# Minibinder variants against a bacterial AIG2-like protein

The target was a bacterial gamma-glutamylcyclotransferase AIG2-like domain-containing protein.

Target sequence: MDNSNQRLNDVFFYGLYMDEEILKNKNVEPRNKRVAFANDYQLRIGNMATLLRKKDSQAYGLVYSLTHDEIDTLYKKSGLTDYISESILVELDDGSKIATLCCILLNEPSSSESNPEYFKKLKLCMESYNLPLPTTV

Starting binder sequence: QSPKELLQEVLKDLLDELAKKVSKEEAAPAVKILKKAEKEVKKAKSDEEVMEVFVEMGKDIRAIKKEGKLSKGVNQIAQEAFAKYRVAVGKLP

Structure prediction before any mutation:
């Protein structure tokens, strides 16, 4: 559903929610697609995906413009209460930098957590968008 | 495979895994919640209702964790199963 009568927020997606078909199936409209990366962040895939601060690492993904209601649909209303919204600076293809909302886990995954099926799906997803393949689990 | 069938399979596998790896007493608080979810999934008439069952089950598991009634081992097994379901239905960010 189109929520164009609401204010839009730039949201950085580093995981499977970057997939437009997943978003559209949840009645979320992924507007104004931009390739981006976050400097000094590293993708970590425990049971769920997150970003961790890591000097000299990059995490690639996509930025979309979404309404607050759409963000709630993706996280709060889906019972994903372990995620918090952070402001993260990302760099776009043209070298410009923008502030984005980025949902990351409140608590870091333990070292024993992994999700190989997620990683396989994320690799395919990122390949389909011509993004660098993810370099961490 | 429908979201309903997927959740039923995940719950069956999770209950079986708990029975194999954890004592009956340690698993009991979680098993009660999971068996309730099994019954509610059977009644669900839409993919939306199935997701509501899944979310409510997750809330119940978190509640007993906050009460100190959920061991780390049982929680780890449950959260792995829940993540598998979310990946399968495209609801894990």
């Amino acid at each position: 559903m189109d929520n164009s009568n609401q204010r839009l927020n730039d949201v950085f997606f580093y995981g499977l929610y970057m997939d437009e078909e997943i978003l559209k199936n949840k009645n979320v409209e992924p507007r104004n697609k931009r390739v981006a990366f976050a400097n000094d962040y590293q993708l970590r895939i425990g049971n769920m995906a997150t970003l961790l601060r890591k000097k000299d690492s990059q995490a690639y993904g996509l930025v979309y413009s979404l309404t607050h209601d759409e963000i709630d649909t993706l996280y709060k209303k889906s019972g994903l209460t372990d995620y918090i919204s952070e402001s993260i600076l990302v760099e776009l293809d043209d070298g410009s930098k923008i502030a984005t909302l980025c949902c990351i886990l409140l608590n870091e995954p333990s070292s024993s957590e992994s999700n190989p099926e997620y990683f396989k799906k994320l690799k395919l997803c990122m390949e389909s968008y011509n993004l660098p393949l993810p370099t961490t689990v | 495979q429908s979201p309903k069938e997927l959740l039923q399979e995940v719950l069956k596998d999770l209950l079986d895994e708990l029975a194999k790896k954890v004592s009956k007493e340690e698993a009991a608080p979680a098993v009660k919640i999971l068996k309730k979810a099994e019954k509610e999934v059977k009644k669900a008439k839409s993919d939306e209702e199935v997701m509501e069952v899944f979310v409510e089950m997750g809330k119940d598991i978190r509640a007993i964790k906050k009460e100190g009634k959920l061991s780390k081992g049982v929680n780890q097994i449950a959260q792995e199963a829940f993540a598998k379901y979310r990946v399968a239905v495209g609801k894990l960010p």

All structures and binding effects described here were computed, not measured, and remain predictions.

## Q76Y

Q76Y, in binder helix 4, scored below the starting design, which served as the first template (the best design so far). Gln76 had only grazed target Ser112, and with tyrosine the binder could not be placed reliably. The ring may have been too bulky beside this target loop.

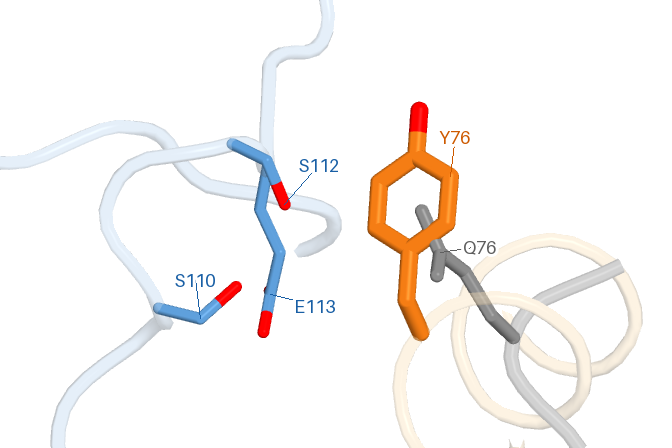
Q76Y with target Ser110, Ser112 and Glu113, showing the old side chain in gray, the new one in orange and target residues in blue. These views use one predicted model apiece and draw its polar contacts as dashes; the description keeps to bonds found in a majority of the models.

## L92F

The calculation disfavored L92F, in the binder's C-terminal loop. Leu92 had packed against target Met48 and Tyr118, whereas the variant had no dependable binding geometry. Phenylalanine kept the position hydrophobic, so size or shape was the likelier problem.

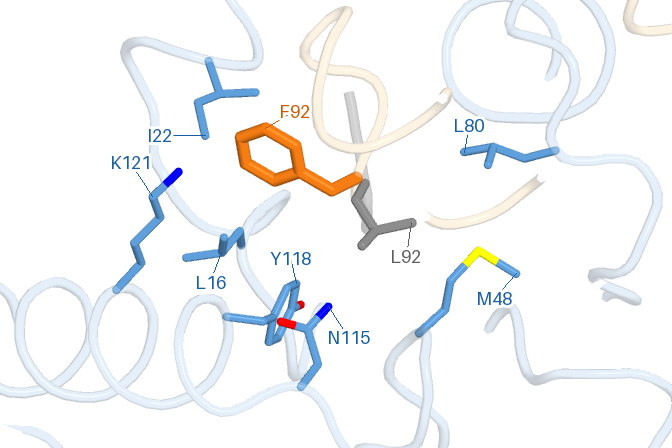
L92F with target Leu16, Ile22, Met48, Leu80, Asn115, Tyr118 and Lys121.

## R86N

R86N, in binder helix 4, scored about level with the template and was not kept. Arg86 had hydrogen-bonded to the backbone of target Ser78 and rested against Leu80. In a shifted pose, Asn86 lay against target Met48 and Leu80. Binder Met51 gained packing with target Ser78, and binder Glu80 gained a hydrogen bond to target Ser110 but approached the like-charged Glu113. These gains and losses may have canceled out.

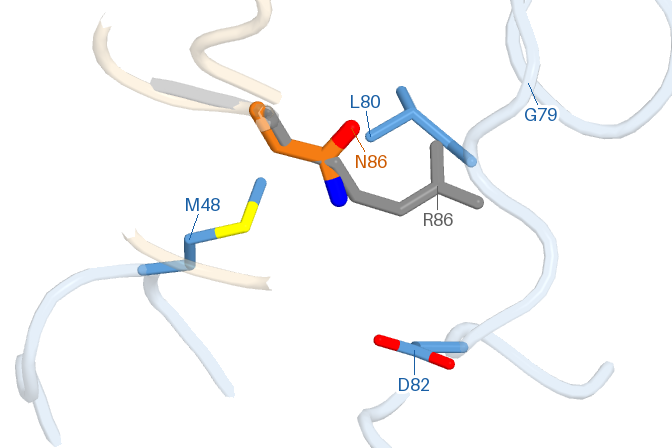
R86N with target Met48, Gly79, Leu80 and Asp82, the old binder superimposed on the new pose.

## L92Y

L92Y was predicted to weaken binding. The model gave no trustworthy arrangement to replace the packing of binder Leu92 against target Met48 and Tyr118. Together with L92F, this suggested that the site suited a branched aliphatic side chain better than an aromatic ring, with or without a hydroxyl.

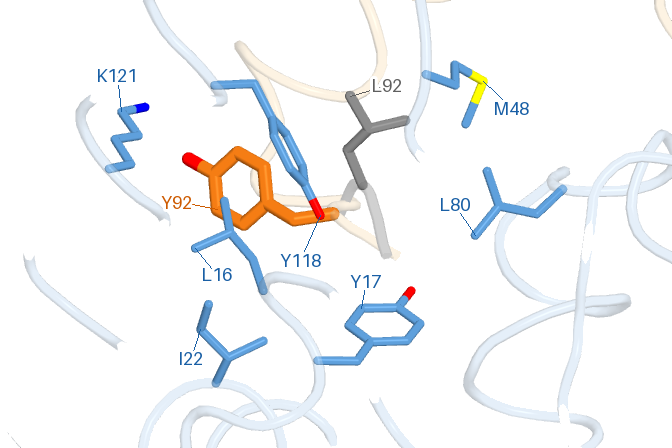
L92Y with target Leu16, Tyr17, Ile22, Met48, Leu80, Tyr118 and Lys121.

## P93A

At the binder's last residue, P93A was predicted to destabilize the complex. Pro93 had nestled among target Tyr17, Tyr75, Leu80 and Tyr83, with its backbone hydrogen-bonded to Tyr118. The variant's placement was uncertain. Alanine probably filled this largely aromatic pocket less well, and it lacked the ring that restrains proline's backbone.

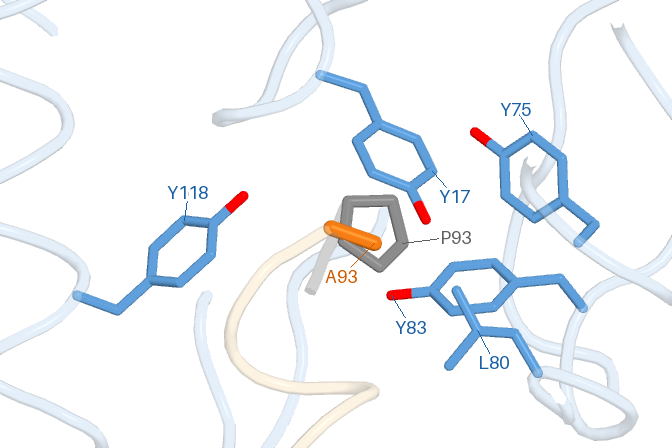
P93A with target Tyr17, Tyr75, Leu80, Tyr83 and Tyr118.

## E80V

E80V, in binder helix 4, scored below the template. Glu80 had made only marginal contact with target Asn47, too little to explain why the variant could not be docked with confidence. Valine's low helix propensity may have contributed.

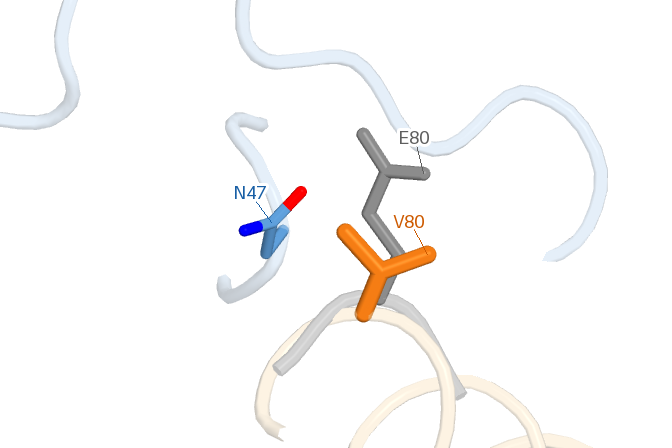
E80V beside target Asn47.

## E38Q

E38Q, in binder helix 2, was favored by the calculation, and this variant became the template. Neither glutamate nor glutamine made a lasting contact with the target. The replacement removed a negative charge, but the contacts did not explain the gain.

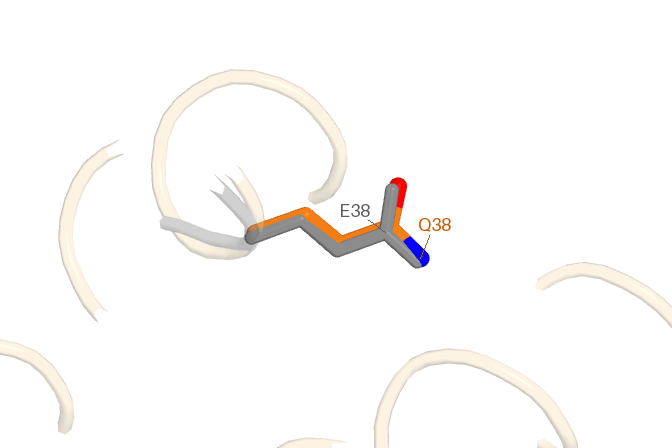
E38Q, with no target residue near enough to be drawn.

## K59E

K59E, in binder helix 3, was predicted to impair binding severely. Lys59 had no persistent target partner, yet the charge reversal left the binding mode unresolved. An effect on the binder's own fold or on longer-range electrostatics was possible, though no contact showed this.

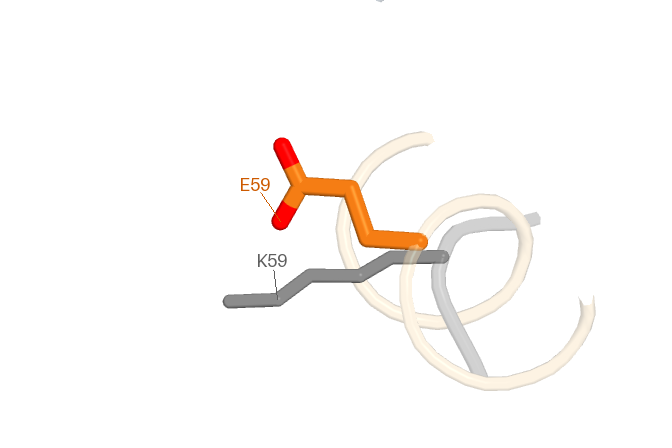
K59E, with no target residue within drawing range.

## R62K

R62K, also in helix 3, was predicted to strengthen binding and joined E38Q in the template. Arg62 had only brushed target Gly79 and Thr81, whereas Lys62 formed a hydrogen bond to Thr81 and a salt bridge with Asp82. Since the charge was unchanged, the gain probably came from geometry, with lysine's compact amino group fitting this target loop better.

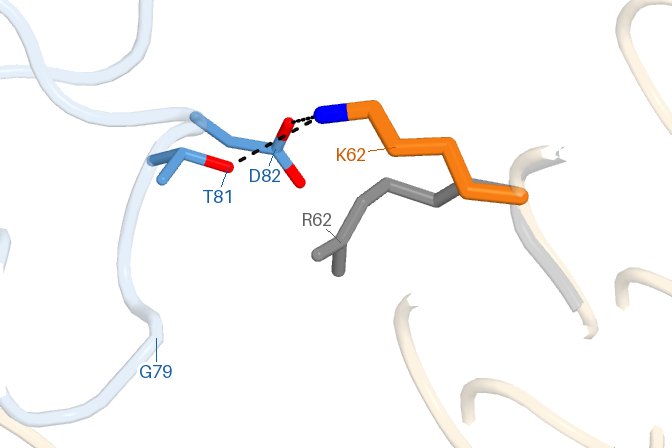
R62K with target Gly79, Thr81 and Asp82.

## R86T

The R86T variant scored below the new template. In place of arginine's contacts with target Ser78 and Leu80, Thr86 lay against Met48 and hydrogen-bonded to Asn115 and the Asn47 backbone. The binder shifted, bringing its Glu48 against target Ser78 and its Met51 against target Gly79 and Leu80. However, binder Lys62 lost its bonds to target Thr81 and Asp82, and binder Ala83 left target Asn47. These losses apparently outweighed the new contacts.

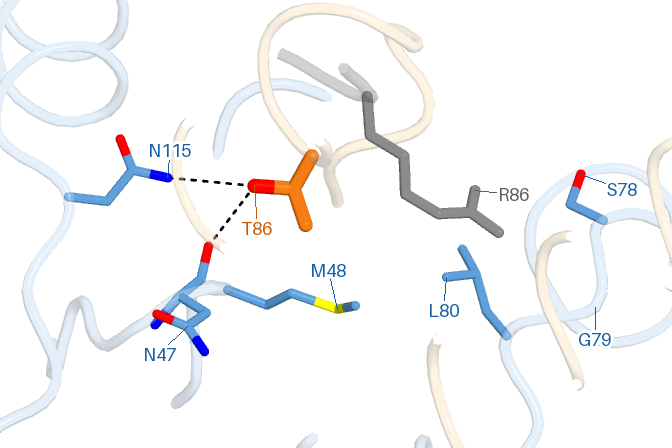
R86T with target Asn47, Met48, Ser78, Gly79, Leu80 and Asn115.

## R86Y

The calculation strongly disfavored R86Y, and no reliable complex emerged. A rigid aromatic ring was probably unable to follow the path by which binder Arg86 lay along target Leu80 and reached the Ser78 backbone.

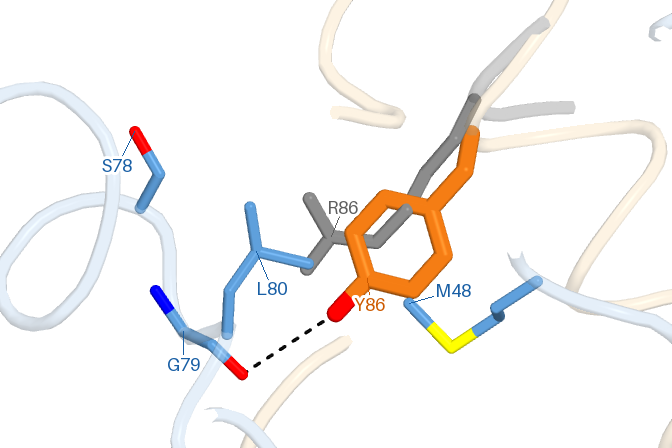
R86Y with target Met48, Ser78, Gly79 and Leu80.

## R86L

R86L was predicted to weaken binding greatly, and the binder's position became uncertain. Leucine could in principle have packed against target Leu80, but its side chain could not replace arginine's hydrogen bond to the Ser78 backbone. Hydrophobicity alone seemed insufficient here.

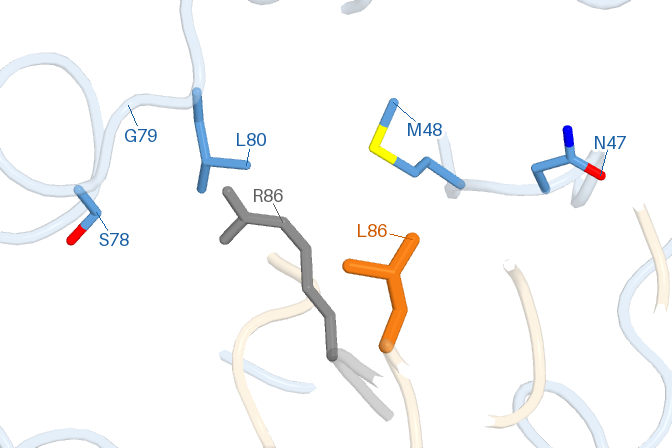
R86L with target Asn47, Met48, Ser78, Gly79 and Leu80.

## M51Q

M51Q, in binder helix 3, scored far below the template. Met51 had only skimmed target Ser78, and the variant had no well-defined docking. So light a contact did not account for so large an effect, although a polar amide may have been a poor substitute for methionine's nonpolar surface.

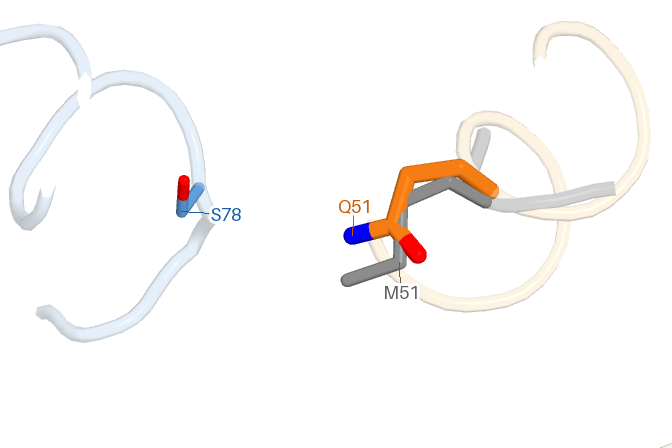
M51Q beside target Ser78.

## R86H

R86H was predicted to destabilize the complex markedly, and the model settled on no clear arrangement. Histidine can form hydrogen bonds, but its short, stiff side chain presumably could neither reach the target's Ser78 backbone as arginine had nor support the shifted fit seen with asparagine.

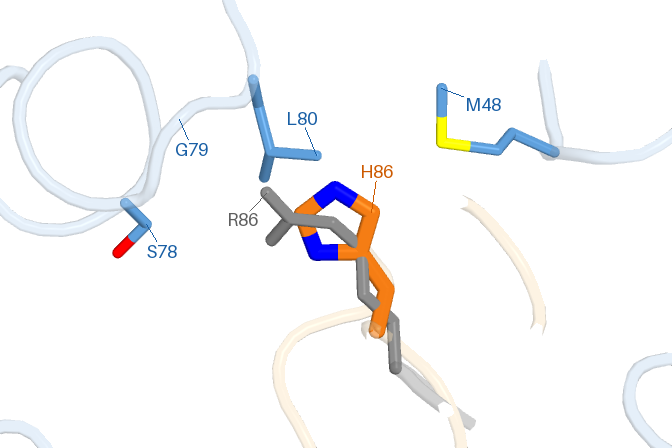
R86H with target Met48, Ser78, Gly79 and Leu80.

## R86E

The charge reversal R86E was heavily disfavored by the calculation and yielded no credible pose. Arginine can donate a hydrogen bond to a backbone carbonyl such as that of target Ser78. A carboxylate cannot, and it was probably also a poor neighbor for the target's nonpolar Leu80.

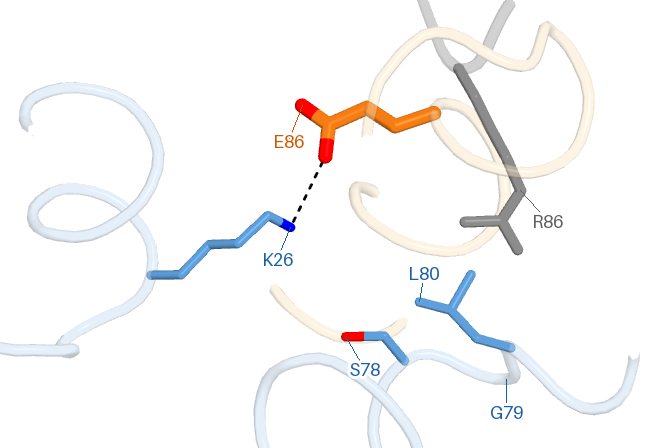
R86E with target Lys26, Ser78, Gly79 and Leu80.

## K62I

K62I was predicted to impair binding sharply. Binder Lys62 had held a hydrogen bond to target Thr81 and a salt bridge with Asp82, while Ile62 kept no consistent contact with the target. The shorter, nonpolar side chain could supply neither interaction, which supported the idea that they underlay the gain from R62K.

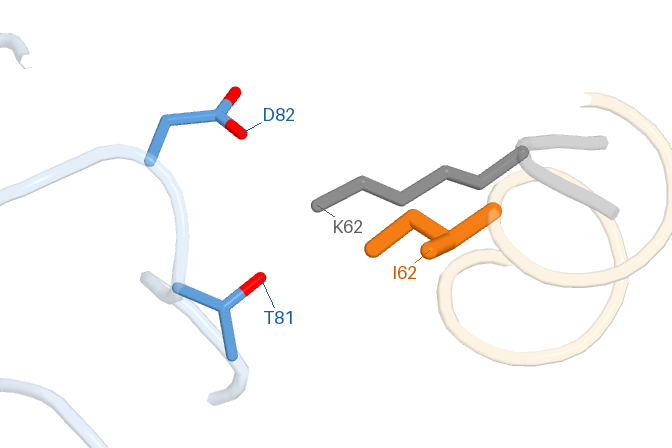
K62I with target Thr81 and Asp82.

## K91W

K91W, in the binder's C-terminal loop, scored far above the template and was carried forward. Lys91 had placed a positive charge near target Lys26, whereas Trp91 packed against Lys26, Thr73 and Ser78. Binder Met51 and Val55 also gained packing with target Ser78, and the backbone of binder Gly90 regained a hydrogen bond to target Lys26 seen in the starting design. Relief of charge repulsion and the broad indole surface probably both helped.

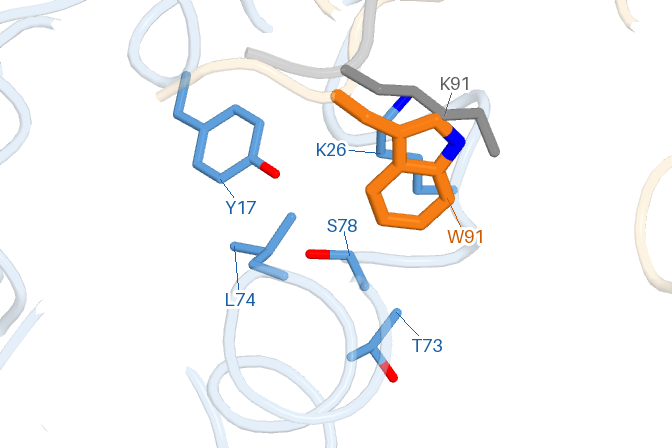
K91W with target Tyr17, Lys26, Thr73, Leu74 and Ser78.

## E80D

E80D was predicted to weaken binding substantially relative to the Trp91 template. The faint contact of binder Glu80 with target Asn47 disappeared, and binder Trp91 lost its packing against target Lys26 and Thr73. Aspartate, like valine, is a poorer helix former than glutamate, so a disturbance of helix 4 may have spread to the loop that followed it.

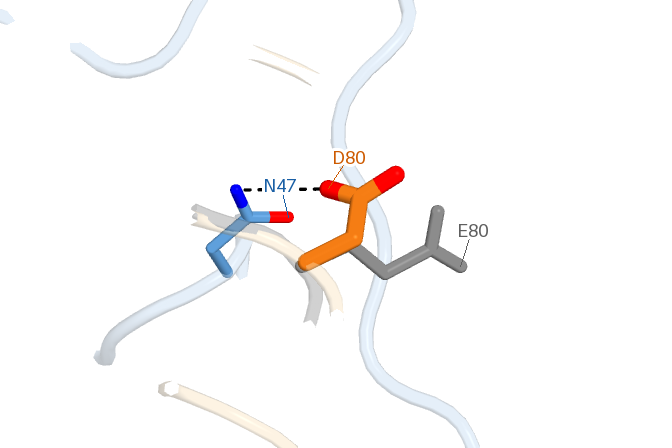
E80D beside target Asn47.

## E38Q+R62K+K91W

The best design overall carried E38Q+R62K+K91W. It scored far above the starting design, and its interface was predicted with confidence.

Final binder sequence: QSPKELLQEVLKDLLDELAKKVSKEEAAPAVKILKKAQKEVKKAKSDEEVMEVFVEMGKDIKAIKKEGKLSKGVNQIAQEAFAKYRVAVGWLP

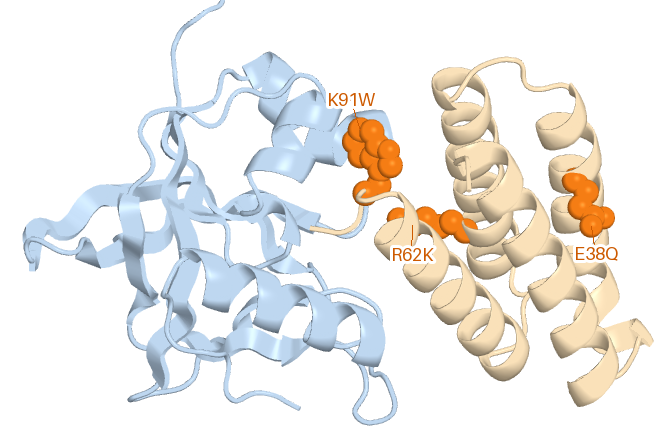
The whole final complex, with the target in pale blue, the binder in pale orange and the side chains changed by E38Q+R62K+K91W as orange spheres.

## What the predictions favored against this target

The predictions favored a closely fitted, hydrophobic C-terminal loop on the binder. This meant tryptophan at 91 against target Lys26, Thr73 and Ser78, leucine at 92 against target Met48 and Tyr118, and proline at 93 in the target's tyrosine-rich pocket. Lysine at 91, aromatic rings at 92 and alanine at 93 all scored lower.

Along the target stretch from Ser78 to Asp82, the calculation preferred long, positively charged hydrogen-bond donors: binder Lys62 for Thr81 and Asp82, and binder Arg86 for the Ser78 backbone and Leu80. At 86, only asparagine, tested on the starting design, matched arginine. Threonine scored lower, and tyrosine, leucine, histidine and glutamate far lower, as did isoleucine at 62. Binder Val55, Ala83, Val87 and Gly90 also contacted the target but were never varied.

The predictions further favored keeping binder Met51, which in the final model packed against target Ser78, and binder Gln76, which hydrogen-bonded to target Ser112. Glutamine at 38, lysine at 59 and glutamate at 80 were preferred despite little or no direct contact. Valine or aspartate at 80 and charge reversal at 59 were therefore replacements to avoid, even though those positions looked peripheral.